# Antibody mutations against a DUF4406 domain-containing protein

Target (residues unprefixed): MRVIYIAGKYRDTTSIDKLNNINHHTRVAYKLLLEGWAVFSPIMNTAHFDDLSQEIIMSNDLEILSRCDAIYVLNNWEDSRGAKMELAVARKLKMEIYYEENIKQAKMLKGGER

Starting antibody (heavy H: and light L:, each numbered sequentially): VH: EVQLVESGGGLVQPGGSLRLSCAASGFTLDKVSMHWVRQAPGKGLEWVASINAYFDFTSYADSVKGRFTISADTSKNTAYLQMNSLRAEDTAVYYCARNLSERPFQPFVSELAYWGQGTLVTVSS VL: DIQMTQSPSSLSASVGDRVTITCRASQSIGNGLAWYQQKPGSAPSLLIYSASKLHSGVPSRFSGSRSGTDFTLTISSLQPEDFATYYCQQADVLAPPTFGQGTKVEIK

Co-folded model of the target and the binder:
């Protein structure tokens, strides 16, 4: 069974937006599990460790990433320095890289056909 | 012994270009992050750019984005700052600095434990 | 960019005084904050990392602390060599490493 790491935005200025980011990771994790992946979400793994430094959390996440078979990059990754770092590591390690489709753009095109 | 030696500063006209070098010794460049920090005469410290050479991860201050390029040559153990489209407000002493830690997968730590002596860049007509 | 607001911009003090400098981050940075000392004509030197940890060789009269997004550098008994400019720096790995504007500590 192959292991996939989810990279995407977590931190945000409001608690609602942060919760929306967590829910985004959760929905993608559920989808990837149905597709037969073993799934790692760094956000779901360390969400309750607010007192740990981001250095420790990022070191933990990058170690796990290096042991995964693939990275799944959420469509909000460009707004996240952490996701950009994870993607840079994945590229160096020559991991398989999957990008989430832009659902808003796809819905907009389909909505024009209705 | 960790040493950082900047070079390449000088006088340049507005719109001109200059390349700064930071020769490193006592560590390997691919295990750390390198940073450029500048200080205008009589002013405070301003972060300019950072690189992790192993992961080819770069970042820039908004004030220099699109004009400056940070790079590294691990075979020469040297970091560079290519400065294009220079402006009077780029006049400063430019320091190179190295992060605190050489730990694997800790390349993004940005506390700056080691600093060079600085090189002066003057942008003037 | 995370903005680091440092205060005061300058202060005057006598040898032996307790000096306190503060730095406020515009967002949460956890313990990702460093303090630097800079003397005229020299490069900065690291004093405190991870908000409260002394860098090697730094005298124990220097200390750092955090309360939320507010950070404090304290010099418990000012020495003649401590007259310098001090900078805080955002060091959370998830944000660009921006500096406060500095605090000049001058002899009274």
């Amino acid at each position: 069974m192959r292991v996939i790491y989810i990279a995407g935005k977590y931190r945000d200025t409001t608690s609602i937006d942060k919760l929306n980011n967590i829910n985004h990771h959760t929905r993608v994790a559920y989808k990837l599990l149905l597709e037969g992946w073993a799934v790692f979400s760094p956000i779901m793994n360390t969400a309750h460790f607010d007192d740990l430094s981001q250095e420790i959390i990022m070191s933990n996440d990058l170690e796990i990433l290096s042991r995964c078979d693939a990275i799944y990059v959420l469509n909000n990754w460009e707004d996240s320095r952490g996701a950009k770092m994870e993607l840079a590591v994945a590229r160096k390690l020559k991991m398989e890289i999957y990008y989430e489709e832009n659902i808003k753009q796809a819905k907009m095109l389909k909505g024009g056909e209705r | 012994e960790v040493q950082l030696v900047e070079s390449g500063g000088g006088l340049v006209q507005p719109g001109g270009s200059l390349r700064l070098s930071c020769a490193a010794s006592g560590f390997t460049l691919d295990k750390v992050s390198m940073h450029w920090v500048r200080q205008a005469p009589g002013k405070g410290l301003e972060w300019v750019a950072s690189i992790n050479a192993y992961f080819d991860f770069t970042s820039y201050a908004d004030s220099v984005k699109g004009r400056f390029t940070i790079s590294a040559d691990t075979s020469k153990n040297t970091a560079y700052l290519q400065m294009n489209s220079l402006r009077a407000e780029d006049t400063a002493v430019y320091y190179c600095a190295r992060n605190l830690s050489e730990r694997p997968f800790q390349p993004f730590v940005s506390e700056l434990a080691y600093w060079g002596q600085g090189t002066l860049v003057t942008v003037s007509s | 960019d995370i903005q680091m607001t440092q205060s005061p911009s300058s202060l005057s003090a006598s040898v032996g005084d307790r000096v306190t400098i503060t730095c406020r981050a515009s967002q949460s940075i956890g313990n990702g904050l460093a303090w630097y000392q800079q003397k005229p004509g020299s490069a900065p030197s690291l004093l405190i990392y991870s908000a409260s940890k002394l860098h090697s060789g730094v005298p124990s009269r220097f200390s750092g602390s955090r309360s939320g997004t507010d950070f404090t550098l304290t010099i418990s008994s000012l020495q003649p060599e401590d007259f310098a400019t001090y900078y805080c720096q955002q060091a959370d790995v998830l944000a660009p490493p921006t500096f406060g504007q500095g605090t000049k500590v001058e002899i009274k």

All structures and binding effects here are predicted by computation, not measured.

## H:F55W, H:E111Y, L:G32S

Problem: How do these mutations change the starting design?

Solution: It ranks better and becomes the parent. In CDR-H3, H:Y111 replaces a negative charge near E55 with a hydrogen bond, probably relieving repulsion. In CDR-H2, the larger H:W55 keeps V89 and K92 and trades A88 for L93. L:S32 in CDR-L1 only grazes the target. Their separate contributions are unknown.

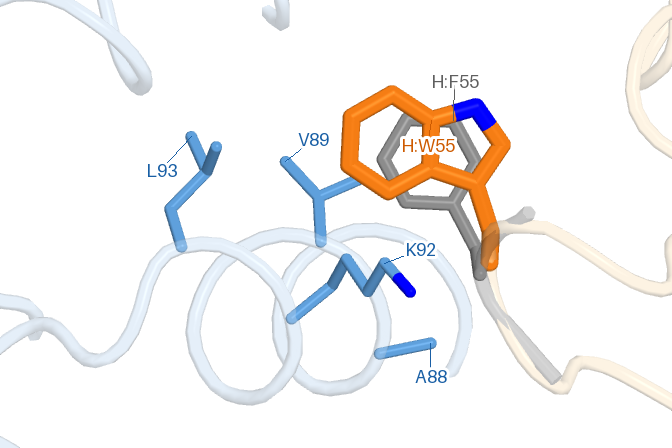
H:F55W beside A88, V89, K92 and L93, with the old side chain gray, the new orange and the target blue. In every panel, a dashed line is a polar contact in that particular model; the text goes by what most predictions agree on, which may be fewer bonds.

## H:S59W, H:F108I, L:S32Q

Problem: What follows when one ring arrives and another leaves?

Solution: Computed binding drops sharply. H:W59 reaches M85 but gives up serine's hydrogen bond to R81. H:I108 loses the ring's hold on L62, M85 and V89, suggesting it cannot fill that hydrophobic patch. L:Q32 remains peripheral.

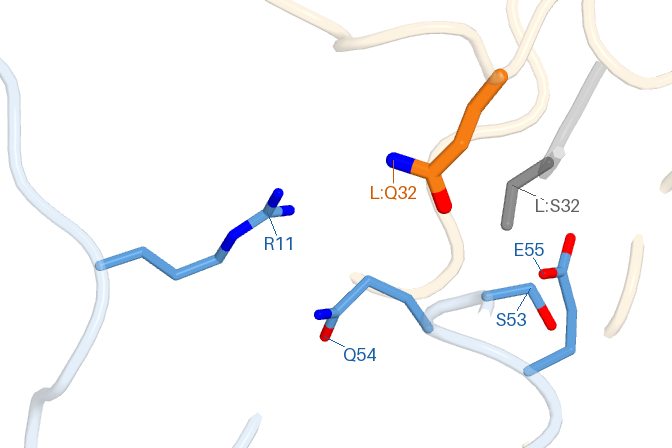
L:S32Q near R11, S53, Q54 and E55.

## H:D56T, H:F57Y, L:S50N

Problem: How do these polar substitutions fare?

Solution: The design ranks far worse. H:F57 lies against R81, K84, M85 and A88, whereas tyrosine keeps only the last two. L:N50 in CDR-L2 loses serine's hydrogen bond to E55, and H:56 makes little contact either way.

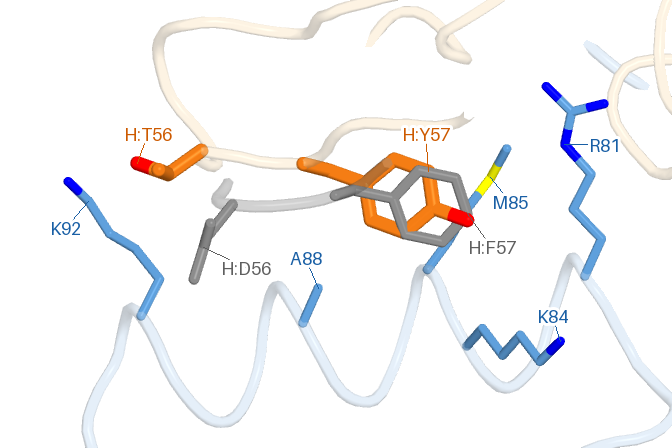
H:F57Y and H:D56T near R81, K84, M85, A88 and K92.

## H:Y54R, H:F57Y

Problem: What if arginine accompanies that tyrosine in CDR-H2?

Solution: Computed binding falls steeply, with no reliable placement of the antibody. The parent's H:Y54 rests against K92, which might repel arginine, but the cause is unresolved.

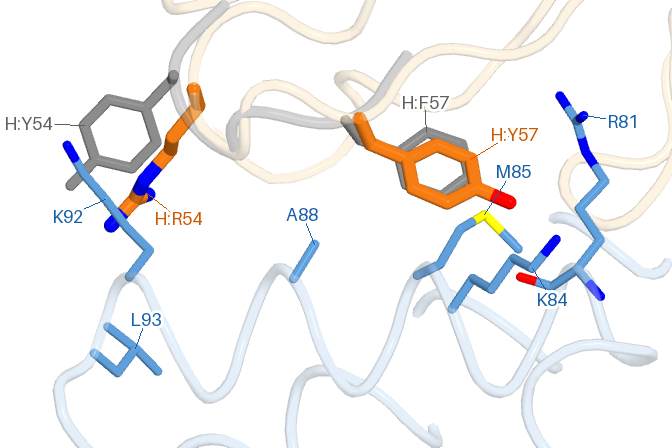
H:F57Y and H:Y54R overlaid on the parent's pose, near R81, K84, M85, A88, K92 and L93.

## H:F57W, H:S59A, L:Q27Y

Problem: What do two larger rings and an alanine do?

Solution: This design ranks far below the parent, and its pose is uncertain. Alanine lacks the hydroxyl that bonds to R81, and tryptophan may fit H:F57's site poorly. The parent's L:Q27 only brushes R11.

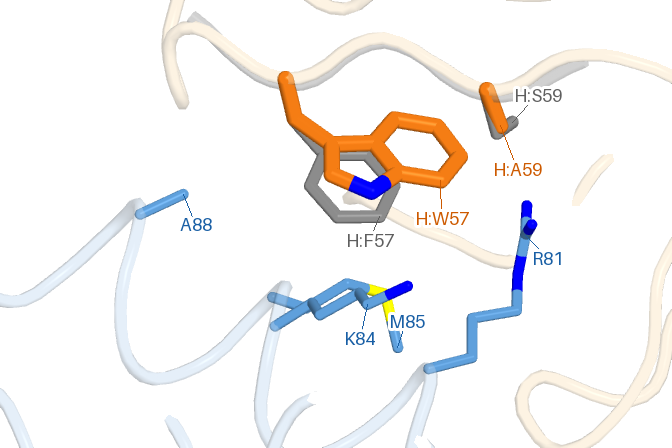
H:F57W and H:S59A overlaid on the parent's pose, near R81, K84, M85 and A88.

## H:Y54M, L:S32R

Problem: How do two long, flexible side chains fare?

Solution: Computed binding goes far down, leaving no dependable pose. Methionine removes the ring beside K92, while arginine, despite complementing E55's charge, may crowd S53 through E55.

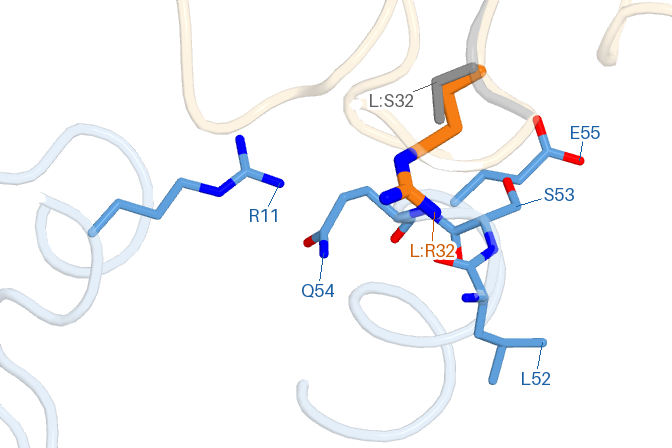
L:S32R overlaid on the parent's pose, near R11, L52, S53, Q54 and E55.

## L:L94N, L:P96V

Problem: What happens with two changes in CDR-L3?

Solution: Computed binding goes up, making this the parent. L:N94 keeps R11 but loses Q54, and L:V96, like proline, only skims R81. The backbone of L:A95 gains a hydrogen bond to R81, perhaps because removing proline lets the loop adjust.

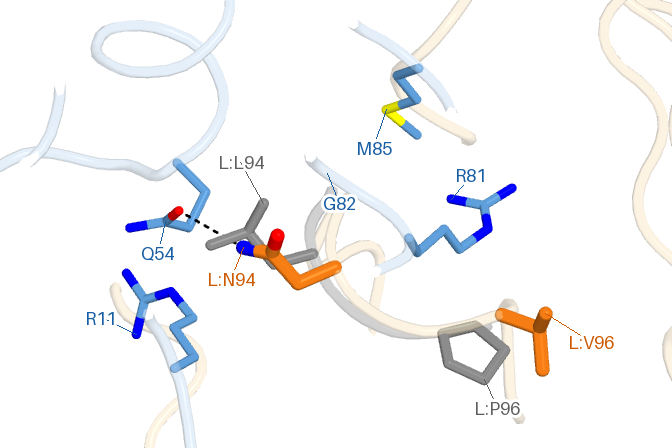
L:L94N and L:P96V near R11, Q54, R81, G82 and M85.

## H:N52D, L:S50F, L:N94L

Problem: How does restoring leucine work alongside aspartate and phenylalanine?

Solution: The design ranks better and is carried forward. L:F50 exchanges a hydrogen bond to E55 for packing across S53, E55 and I56, and L:L94 regains Q54. H:52 has no lasting contact before or after. Some contacts elsewhere fade, but L:N31 gains a backbone hydrogen bond to S53 and framework L:R66 a salt bridge to D51. Broader light-chain contact may explain the gain.

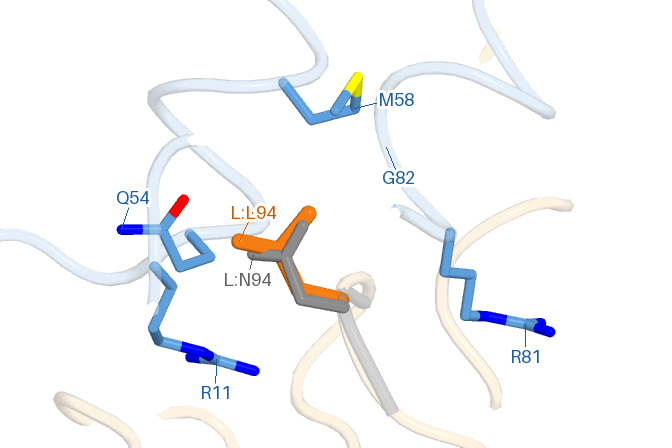
L:N94L near R11, Q54, M58, R81 and G82.

## H:F57K, H:F105Y

Problem: What if two phenylalanines become more polar?

Solution: The ranking is far worse, and the binding geometry is unclear. Lysine would bring positive charge near R81 and K84. Tyrosine adds a hydroxyl where H:F105, in CDR-H3, meets L62, E63 and V89. Either could be responsible.

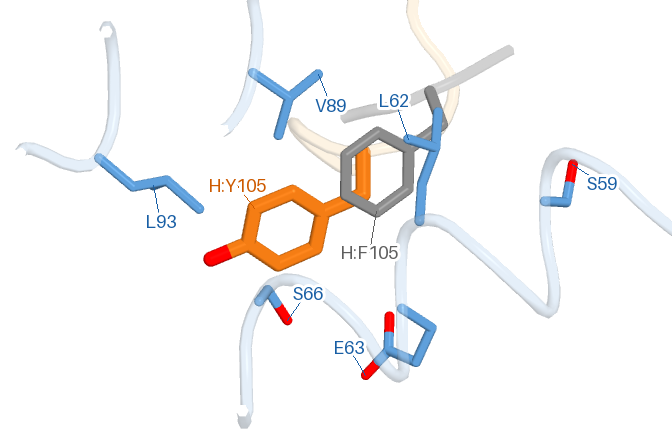
H:F105Y near S59, L62, E63, S66, V89 and L93.

## H:F57P, L:F50L, L:A95R

Problem: How do proline, leucine and arginine perform here?

Solution: Computed binding plunges, and no trustworthy pose emerges. The rings against R81 through A88 and S53 through I56 are both removed, and L:R95 could repel R81.

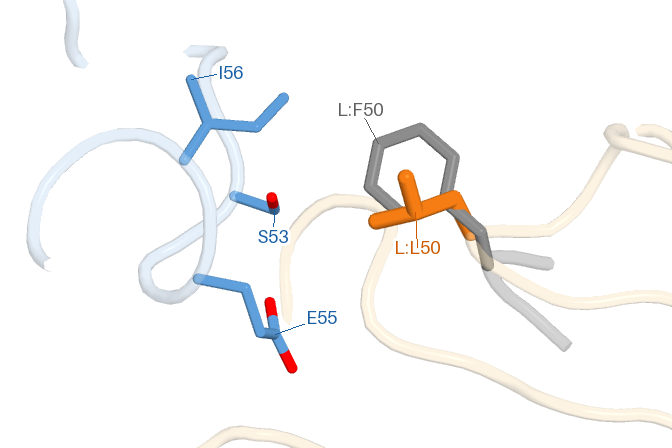
L:F50L near S53, E55 and I56.

## H:F108Y, L:F50S, L:A95D

Problem: What do two hydroxyls and an acid near R81 achieve?

Solution: They give a far worse ranking. H:Y108 keeps L62 and M85 but loses V89, and H:F105 loses its packing, so the hydroxyl may disturb this hydrophobic patch. L:S50 merely brushes E55. L:D95 forms no salt bridge, and the backbone bond to R81 disappears.

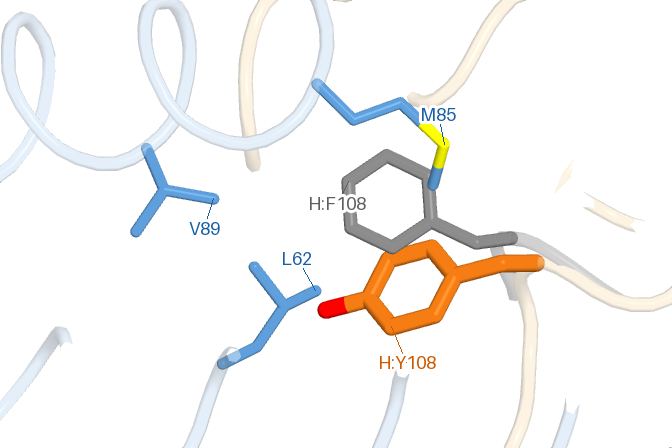
H:F108Y near L62, M85 and V89.

## H:F108R, H:V109Y

Problem: How does CDR-H3 respond to arginine and tyrosine?

Solution: Computed binding is much lower. Neither new residue holds a stable contact, whereas H:F108 covers L62, M85 and V89 and H:V109 touches E55. H:F105 shifts to S66 and L93. A charge probably suits this nonpolar patch poorly.

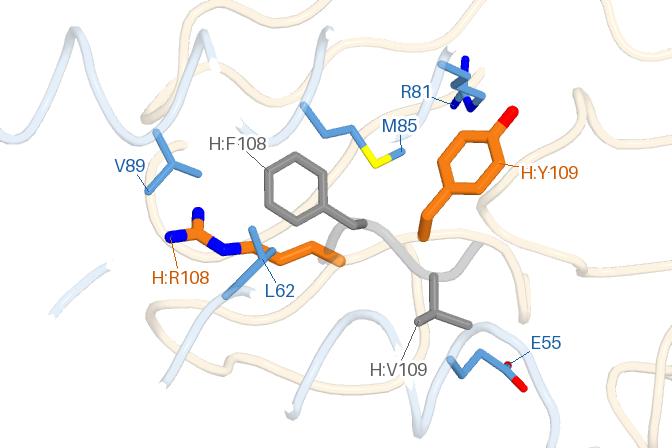
H:F108R and H:V109Y near E55, L62, R81, M85 and V89.

## H:Y111N, L:G30N, L:V96I

Problem: What comes of two asparagines and an isoleucine?

Solution: The design ranks far worse. L:N30 adds hydrogen bonds to the D50 and L52 backbones, but the L:R66 salt bridge to D51 is lost. H:N111 gives up tyrosine's bond and packing with E55, probably being too short. L:I96 stays marginal near R81.

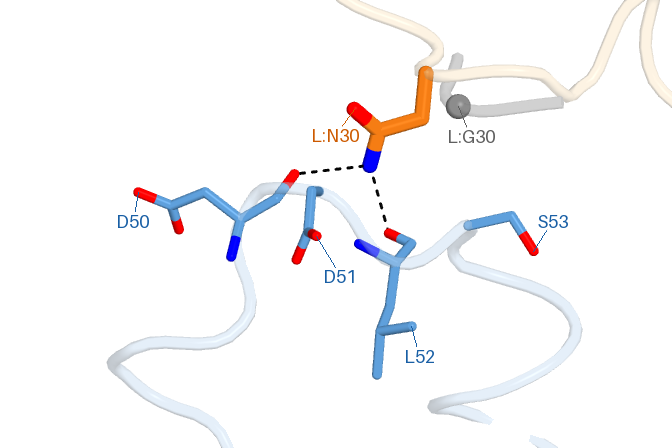
L:G30N near D50, D51, L52 and S53.

## H:Q106E, L:S32G, L:F50S

Problem: What if two light-chain positions revert while CDR-H3 gains an acid?

Solution: Computed binding goes down. L:G32 loses the hydrogen bond that serine makes to E55 in this parent. L:S50 supplies one but gives up the ring's packing, and the bonds from L:N31, L:R66 and L:A95 vanish. H:E106 only grazes S59, where glutamine has no stable contact.

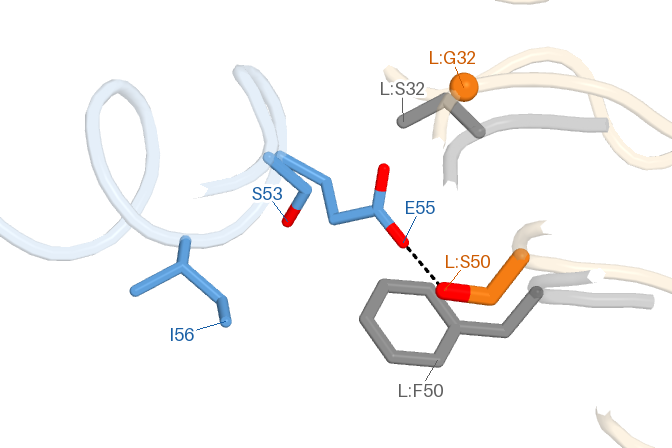
L:F50S and L:S32G near S53, E55 and I56.

## The final design

The best design comes from the H:N52D, L:S50F, L:N94L step. It ranks far better than the start, has a confidently predicted interface, and carries H:N52D, H:F55W, H:E111Y, L:G32S, L:S50F and L:P96V.

Sequence: VH: EVQLVESGGGLVQPGGSLRLSCAASGFTLDKVSMHWVRQAPGKGLEWVASIDAYWDFTSYADSVKGRFTISADTSKNTAYLQMNSLRAEDTAVYYCARNLSERPFQPFVSYLAYWGQGTLVTVSS VL: DIQMTQSPSSLSASVGDRVTITCRASQSIGNSLAWYQQKPGSAPSLLIYFASKLHSGVPSRFSGSRSGTDFTLTISSLQPEDFATYYCQQADVLAVPTFGQGTKVEIK

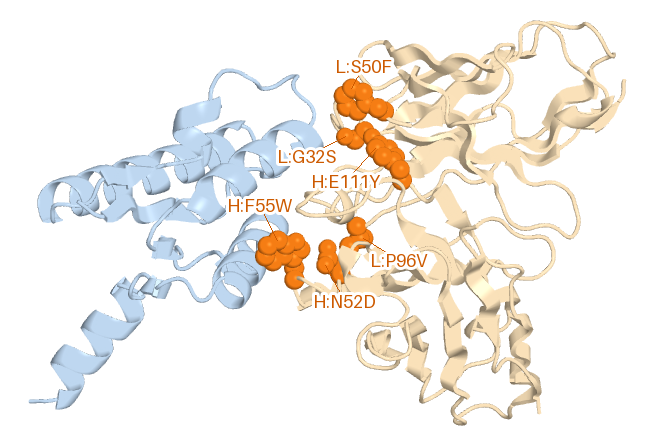
The final complex, with the target pale blue, the antibody pale orange and mutated side chains as orange spheres.

## What this target wants

The predictions favor aromatic rings on the target's helices: H:F105 and H:F108 around L62 and V89, H:F57 over R81, K84, M85 and A88, and H:Y54 and H:W55 around K92. Every design replacing H:F57 or H:F108 ranks far worse, though always alongside other mutations.

Around E55, they favor neutral hydrogen-bond donors, H:Y111 and L:S32, with packing from L:F50 and H:V109. R81 takes hydrogen bonds from H:S59 and the L:V93 and L:A95 backbones, with valine favored at L:96. Loop residues R11 and D51 pair with the opposite charges of L:D92 and L:R66.

The predictions argue against an acid at H:111, long side chains at L:32, charges at H:57, H:108 or L:95, and even an added hydroxyl on the heavy-chain interface phenylalanines.